The target is an anti-sigma factor antagonist from Bacteroidota.

Target sequence: MAFEIRKNDKYTLVKVNTDRLDTNNAPELKSELVVINNNGEKNIVLDLSSVTYCDSSGLRSVLVANRLCEDAIGTFILCGLQPDVENLVKISMLHTVLLITDTVEEAEELLEKKENL

Starting antibody Fv, numbered sequentially along each chain: VH: DVQLQESGPSLVKPSQTLSLTCSVTGDTKNLIQWSWIRKFPGNRLEYMGYVLPIEFTNYNPSLKSRISITRDTSKNQYYLDLNSVTTEDTATYYCANNALLYWGQGTLVTVSA VL: DIVLTQSPATLSVTPGNSVSLSCRASQSISNELHWYQQKSHESPRLLIKYASTLESGIPSRFRGRGRGTRFRLSINSVETEDFGMYFCQQANRSPLTFGGGTKLEIK

Here is the predicted structure of the unmutated complex.
Amino acid sequence: MAFEIRKNDKYTLVKVNTDRLDTNNAPELKSELVVINNNGEKNIVLDLSSVTYCDSSGLRSVLVANRLCEDAIGTFILCGLQPDVENLVKISMLHTVLLITDTVEEAEELLEKKENL
Amino acid sequence: DVQLQESGPSLVKPSQTLSLTCSVTGDTKNLIQWSWIRKFPGNRLEYMGYVLPIEFTNYNPSLKSRISITRDTSKNQYYLDLNSVTTEDTATYYCANNALLYWGQGTLVTVSA
Amino acid sequence: DIVLTQSPATLSVTPGNSVSLSCRASQSISNELHWYQQKSHESPRLLIKYASTLESGIPSRFRGRGRGTRFRLSINSVETEDFGMYFCQQANRSPLTFGGGTKLEIK
Repeated sequence: MAFEIRKNDKYTLVKVNTDRLDTNNAPELKSELVVINNNGEKNIVLDLSSVTYCDSSGLRSVLVANRLCEDAIGTFILCGLQPDVENLVKISMLHTVLLITDTVEEAEELLEKKENL
Repeated sequence: DVQLQESGPSLVKPSQTLSLTCSVTGDTKNLIQWSWIRKFPGNRLEYMGYVLPIEFTNYNPSLKSRISITRDTSKNQYYLDLNSVTTEDTATYYCANNALLYWGQGTLVTVSA
Repeated sequence: DIVLTQSPATLSVTPGNSVSLSCRASQSISNELHWYQQKSHESPRLLIKYASTLESGIPSRFRGRGRGTRFRLSINSVETEDFGMYFCQQANRSPLTFGGGTKLEIK
């Protein structure tokens, strides 16, 4: 499956199982994120650990996820960036506005901290 | 490689909108982030904000709702609008690309009655 | 906002001597600190990115170090073309901020 979606009582994990996040699959990811938000989920962890390539269309899907969570007064966390994707995020200066962790486990820890505040 | 040039008025009256254009030439295919920075008298630099190709913007909160950064992809230009200026907005304004790697020459804008 | 404090404000040096400039951040910024040089009537020029990585075309007499909240820029054997303003800039959290600058001038 191109996207793996696992919901628990604290957040929804969305994992991109393909090696690319680009014009060919970013619209589908965006659609899945909208459905998740419409179902009332406000906390999303997006796992890109399998993704070796991302373009501007992929970044749009990431920013949609972030906006959906912000509008719901929830939390969006991006995790598992490989080097080329990390470089794209840094050149775009999106690392200065997104919450980014190395692993899903670190993202869970960050969510716990924010929920206890 | 990439050349940036700011253009616009050098004098703006208080309460008016300061409007500047950044024109980009050269190898523009890999440009993905467009910024404005200003330098006040006394050498203080302020990062104003940026825009991405996907119309995402991020603005310095110190500029509140006064700032707008937009682009015209057909002209390889992007714009700064700063509303309701005061004499405290007198500065040299720079455009820059890709996390401040490429900078324009800068243009001095004076806000004076 | 993350405040960057540069010291000293002015540094007077005889060409051939070495100097070190300080930048202190109000909170940890990891290695996300960049150094710029600005000479009179010129745009800022990137010298060092990510605290210690020398930008292409910058002379090896420039060196950066630091992590967290304390950063330094060193210039070994200052040359006459090195005089001017030096700014640190953090890229850890929006809004991006600059230090107040250090003026490097001839003694």

All structures and effects on binding described here are computed, not measured.

When you put heavy-chain Ile54Arg into the starting design, which serves as the first reference, predicted affinity for the target falls. In CDR-H2, the isoleucine rests against Ser56, Leu59, Arg60 and Leu63 of a target helix. Arginine keeps only Arg60 among these partners and adds a hydrogen bond to target Ser57, while heavy-chain Tyr50 loses its hydrogen bond to the backbone of target Met93. A long, positive side chain probably sits poorly beside the target's own arginine. Ile54 stays.

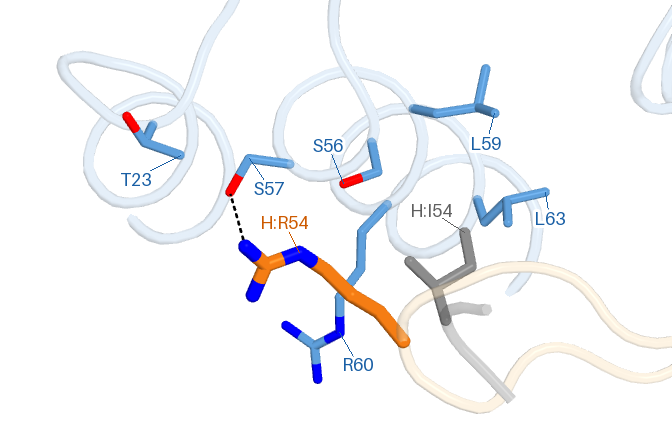
Heavy-chain Ile54Arg, with the old side chain in gray, the new one in orange, and target residues including Ser56, Ser57, Leu59, Arg60 and Leu63 in blue. Only one of the repeated predictions is pictured each time, with dashes for its possible hydrogen bonds; the description keeps to bonds found in a majority of the models.

Light-chain Ser94Lys seems to diminish predicted affinity sharply. This CDR-L3 serine lies against target Thr96, and their backbones share a hydrogen bond. With lysine, the complex cannot be modelled with confidence, so there are no new contacts to compare. One possibility is that such a close approach of the backbones leaves no room for a long, charged side chain.

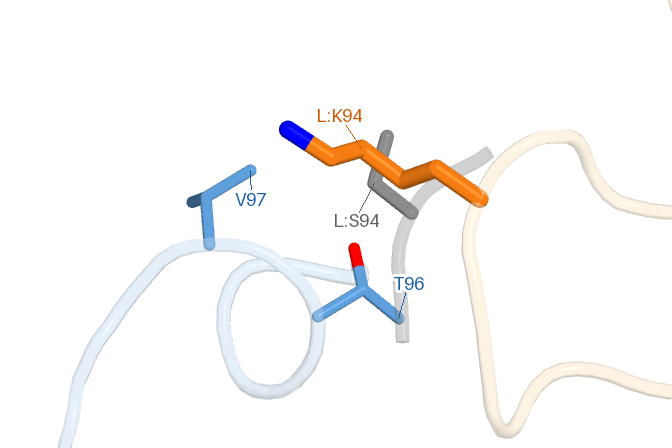
Light-chain Ser94Lys beside target Thr96 and Val97.

Predicted affinity with heavy-chain Leu52Phe is compromised. The leucine, in CDR-H2, contacts target Ser92 and Leu94. Phenylalanine keeps both and also reaches target Ser56 and Leu59, but its neighbors pay a price: heavy-chain Ile54 parts from target Leu59 and Leu63, and heavy-chain Tyr50 loses its hydrogen bond to target Met93. The ring appears to crowd a site that leucine already fills.

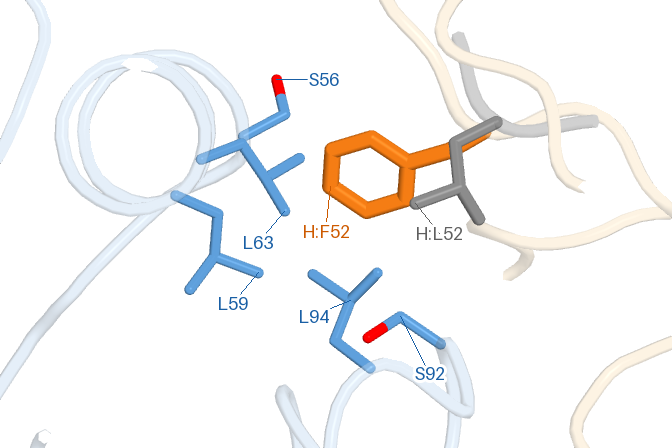
Heavy-chain Leu52Phe among target Ser56, Leu59, Leu63, Ser92 and Leu94.

When heavy-chain Leu52Asp goes into the reference, computed affinity falls steeply. No reliable binding geometry emerges, so the cause must be inferred from what leucine does. A carboxylate facing target Leu94 would presumably have to shed water while offering none of leucine's nonpolar packing.

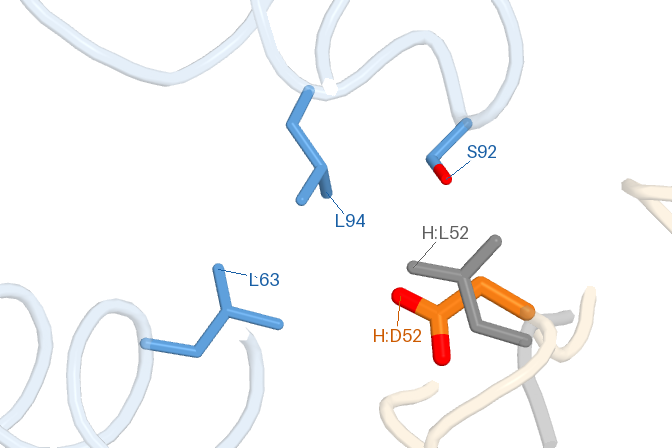
Heavy-chain Leu52Asp with target Leu63, Ser92 and Leu94.

Light-chain Asn92Pro, in CDR-L3, is predicted to diminish affinity. Both residues only graze target His95 and Thr96. The difference appears next door, where light-chain Arg93 loses its hydrogen bond to the backbone of target Thr96 and its packing against Thr96 and Val97. Proline restricts the backbone, and may thereby change how the loop presents that arginine.

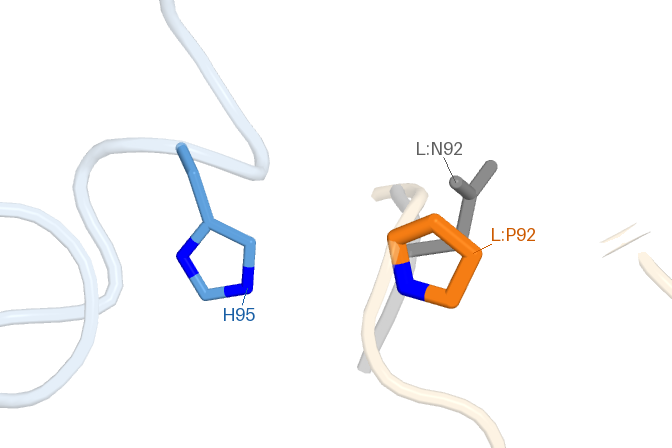
Light-chain Asn92Pro near target His95.

For heavy-chain Ser35Lys, modelled affinity is compromised. This CDR-H1 position makes only marginal contact with target Met93 before or after the mutation. However, heavy-chain Tyr47 loses contact with that methionine, and heavy-chain Tyr50 no longer bonds to its backbone. Heavy-chain Gln33 meanwhile trades packing against target Ser92 for a hydrogen bond to its backbone. The larger side chain likely disturbs the residues gathered around Met93.

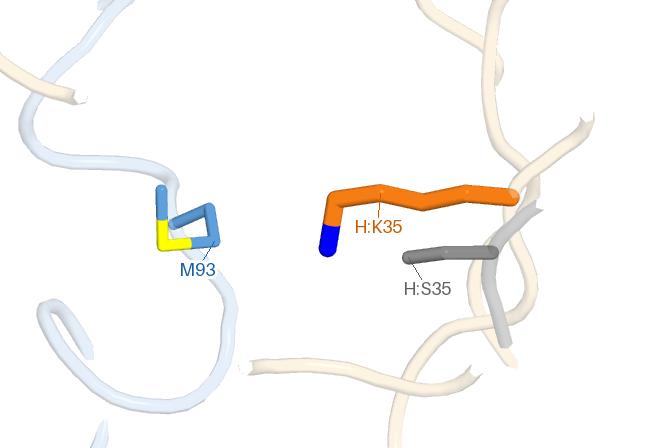
Heavy-chain Ser35Lys near target Met93.

When you put light-chain Tyr50Lys into the binder, predicted affinity holds. The CDR-L2 tyrosine leans on target Lys90, and its replacement brings two positive charges close together. That sounds costly, but the outcome suggests that this contact matters little, perhaps because both lysines can remain solvated. With no clear gain, the starting design remains the reference.

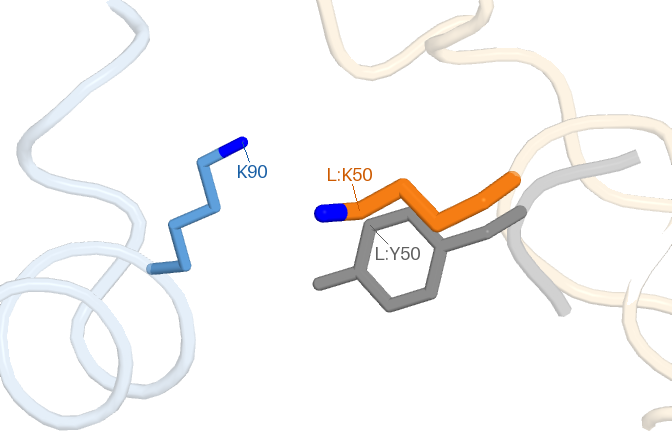
Light-chain Tyr50Lys beside target Lys90.

Heavy-chain Asn58Asp seems to enhance predicted affinity. The mutation adds a negative charge to CDR-H2 with almost no change in shape. Both side chains merely brush target Val97, and the only other change is a lost contact between heavy-chain Tyr47 and target Met93, so the contacts do not explain the gain. This variant becomes the reference.

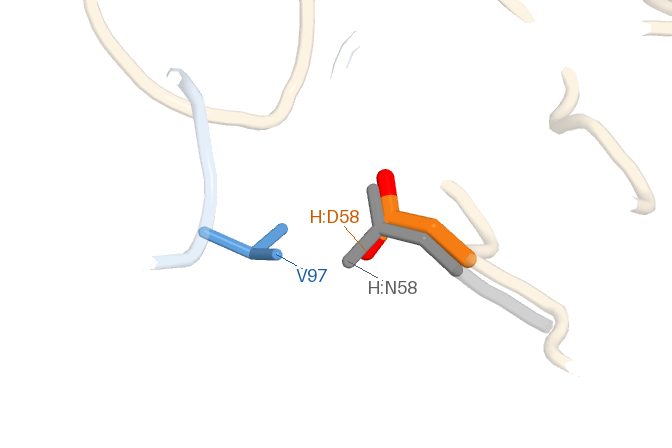
Heavy-chain Asn58Asp near target Val97.

With heavy-chain Leu52Asn, computed affinity is severely compromised. Asparagine is close to leucine in size, yet it scarcely reaches target Ser92 and Leu94. Heavy-chain Ala99 also parts from target Met93, and light-chain Tyr50 from target Lys90. Closer packing of heavy-chain Asp58 against target Val97 and a new hydrogen bond from light-chain Arg93 to target His95 do not compensate. Since neutral asparagine and charged aspartate both fare so badly, the likely requirement at position 52 is nonpolar surface.

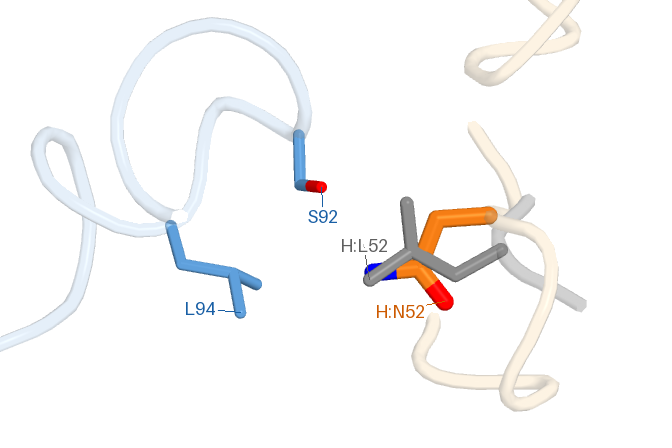
Heavy-chain Leu52Asn beside target Ser92 and Leu94.

When heavy-chain Ile32Leu enters CDR-H1, modelled affinity holds. Isoleucine packs against target Ile91, whereas leucine lies only loosely near target Leu88, Ile91 and Ser92. Heavy-chain Tyr50 gains a hydrogen bond to the backbone of target Ser92. These changes may offset one another or may simply be minor, and the mutation is not kept.

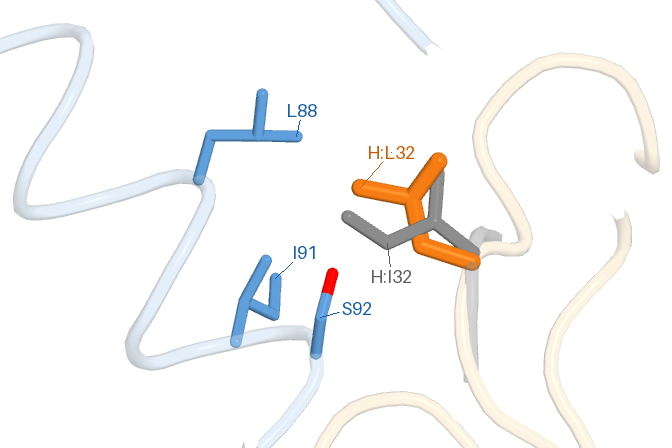
Heavy-chain Ile32Leu with target Leu88, Ile91 and Ser92.

Light-chain Asn92Arg seems to leave predicted affinity intact. Like asparagine, arginine hardly meets target His95 and Thr96. Light-chain Arg93 loses its packing against target Thr96, but no hydrogen bond is lost. The contrast with proline suggests that this position is more sensitive to backbone shape than to side-chain size or charge. The reference is unchanged.

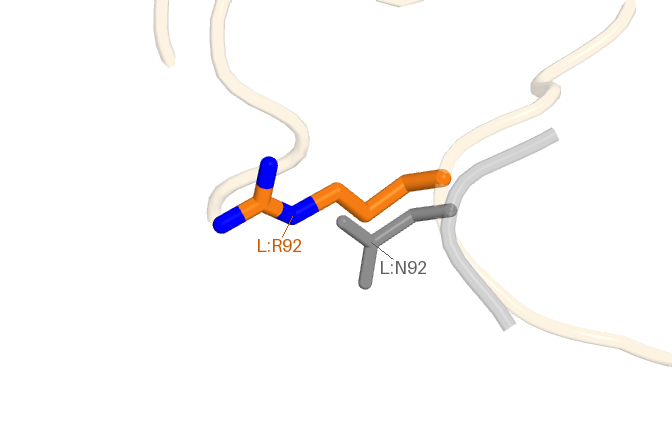
Light-chain Asn92Arg, with no target residue close enough to be drawn.

Predicted affinity with heavy-chain Asn98Leu is improved. In the reference, this CDR-H3 asparagine only skims target Ile91. Leucine instead settles against target Met93, taking over that contact from heavy-chain Ala99. Around target Ser92, heavy-chain Ile32 and Tyr50 gain packing, Tyr50 adds a hydrogen bond to the backbone, and heavy-chain Gln33 withdraws. Light-chain Tyr50 loses contact with target Lys90. A nonpolar partner plausibly suits the methionine, although the rearrangement around Ser92 may contribute too. Leu98 joins Asp58 in the reference.

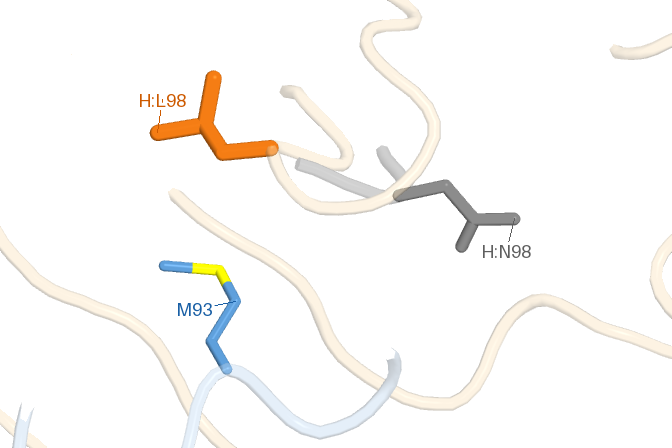
Heavy-chain Asn98Leu beside target Met93, with the old binder laid onto the new pose.

When you add heavy-chain Ser35Leu, computed affinity falls. Leucine packs against target Met93, which serine hardly reaches, and the backbone of light-chain Ala91 gains a hydrogen bond to target His95. But heavy-chain Leu98 loses its own contact with Met93, and heavy-chain Tyr50 stops packing against target Ser92. The two leucines may compete for space. Together with the lysine trial, this suggests that position 35 is best left small.

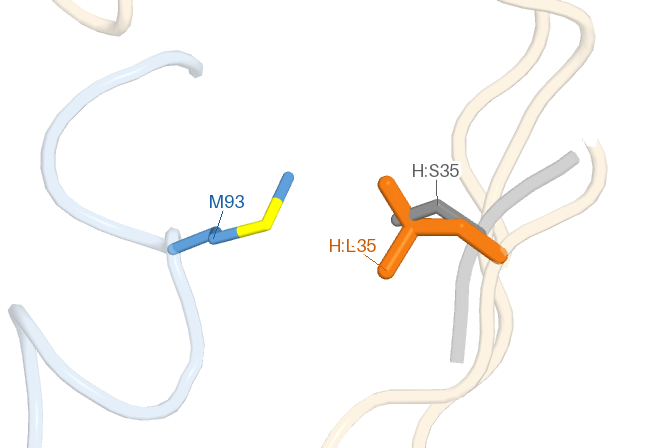
Heavy-chain Ser35Leu beside target Met93.

Heavy-chain Leu52Val is predicted to diminish affinity. The shorter valine retains target Ser92 but no longer reaches target Leu94, and heavy-chain Gln33 replaces heavy-chain Tyr50 in packing against Ser92. The penalty is milder than those of the polar substitutions, consistent with a site that needs both hydrophobicity and leucine's reach.

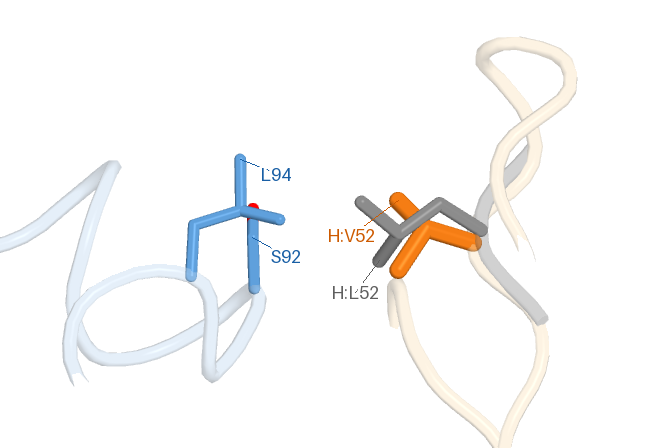
Heavy-chain Leu52Val with target Ser92 and Leu94.

For heavy-chain Ile32Leu, now tried alongside heavy-chain Leu98, modelled affinity is essentially unaltered. Isoleucine here touches both target Ile91 and Ser92. Leucine keeps only Ile91, and heavy-chain Tyr50 also loses its packing against Ser92. Either isomer thus appears acceptable in both backgrounds, and the reference keeps isoleucine.

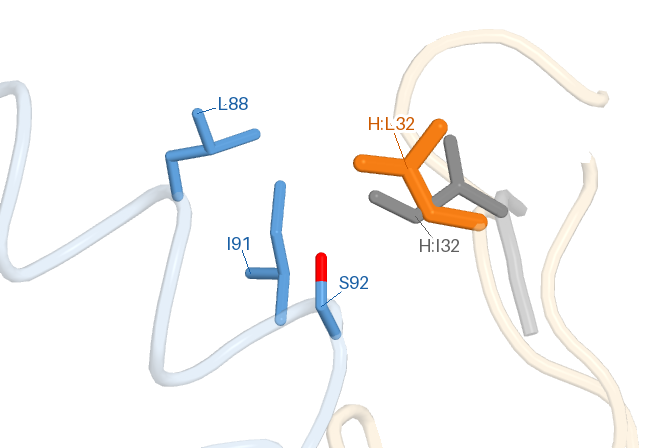
Heavy-chain Ile32Leu near target Leu88, Ile91 and Ser92.

When heavy-chain Tyr50Trp goes into CDR-H2, predicted affinity falls. Tyrosine packs against target Ser92 and Met93 and forms hydrogen bonds to the backbone of each. Tryptophan contacts target Met93 and Leu94 but makes neither bond, and heavy-chain Ala99 replaces heavy-chain Leu98 against Met93. The larger ring probably cannot reproduce the placement of tyrosine's hydroxyl, and it may also disturb the packing around the methionine.

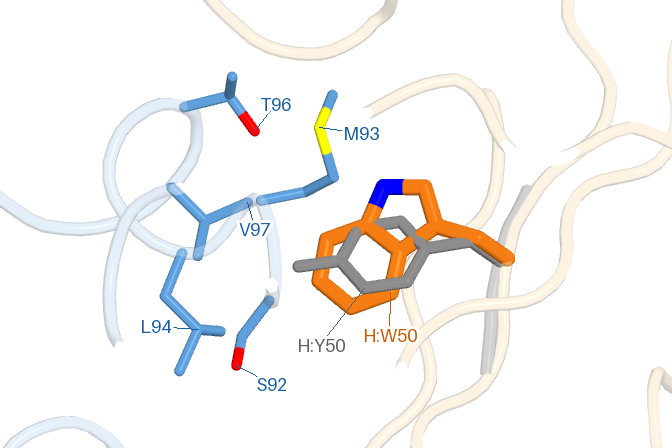
Heavy-chain Tyr50Trp among target Ser92, Met93, Leu94, Thr96 and Val97.

Heavy-chain Ile54Val seems to leave computed affinity intact. Valine retains target Arg60 while giving up target Ser56, Leu59 and Leu63. Those three contacts therefore look dispensable, which suggests that the earlier arginine suffers more from its charge or bulk than from losing them. Valine offers no clear gain and is not carried forward.

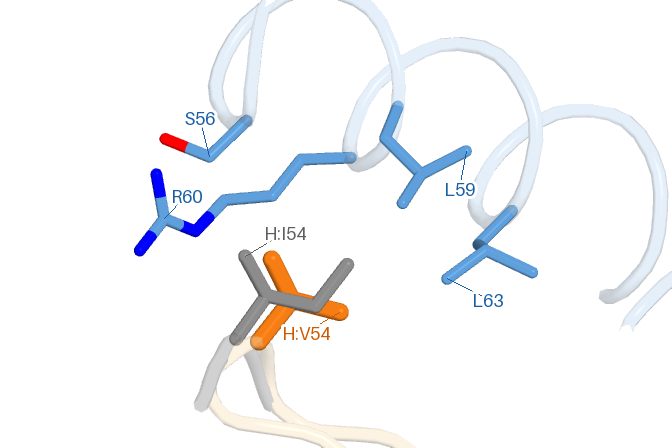
Heavy-chain Ile54Val with target Ser56, Leu59, Arg60 and Leu63.

The best design overall is heavy-chain Asn58Asp + Asn98Leu, with the light chain unchanged. It is predicted to bind far better than the starting design, and its interface is modelled with confidence.

Final sequence: VH: DVQLQESGPSLVKPSQTLSLTCSVTGDTKNLIQWSWIRKFPGNRLEYMGYVLPIEFTDYNPSLKSRISITRDTSKNQYYLDLNSVTTEDTATYYCANLALLYWGQGTLVTVSA VL: DIVLTQSPATLSVTPGNSVSLSCRASQSISNELHWYQQKSHESPRLLIKYASTLESGIPSRFRGRGRGTRFRLSINSVETEDFGMYFCQQANRSPLTFGGGTKLEIK

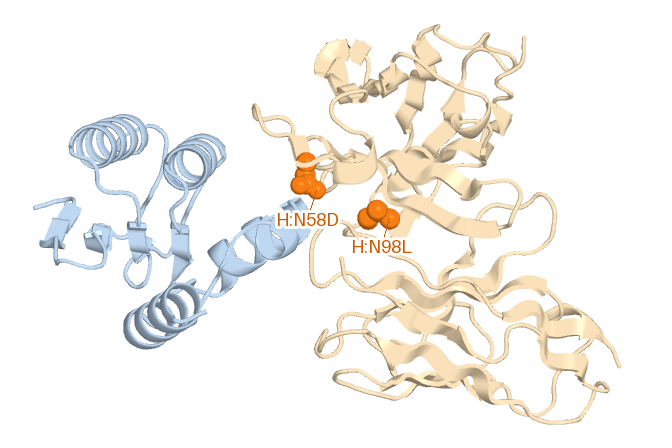
The final complex, with the target in pale blue, the binder in pale orange, and the side chains introduced by heavy-chain Asn58Asp + Asn98Leu as orange spheres.

The predictions favor a binder that covers the target's stretch from Ile91 to Leu98, meeting its nonpolar side chains with closely fitted packing and its backbone with hydrogen bonds. Target Met93 is the focus, surrounded by heavy-chain Gln33, Tyr50 and Leu98 and light-chain Leu96. On the heavy chain, the preferred residues are leucine at 98 against that methionine, tyrosine at 50 to pack and bond at once, and leucine at 52 to reach target Leu94 without crowding. Aspartate is favored over asparagine at 58, for reasons the contacts leave open. Heavy-chain Phe56 covers target Leu63, Leu94 and Val97, and light-chain Arg93 bonds to the target backbone, although no trial tests either directly. Light-chain Ser94 supplies a close backbone pairing with target Thr96.

The predictions tolerate the conservative aliphatic swaps at heavy-chain 32 and 54, lysine at light-chain 50 and arginine at light-chain 92. They weigh most heavily against polar residues at heavy-chain 52 and lysine at light-chain 94. They also disfavor proline at light-chain 92 and, on the heavy chain, large residues at 35, tryptophan at 50, phenylalanine or valine at 52, and arginine at 54. Against this target, a side chain that adds contacts of its own can still lower predicted affinity, so each mutation is best judged together with its effects on its neighbors.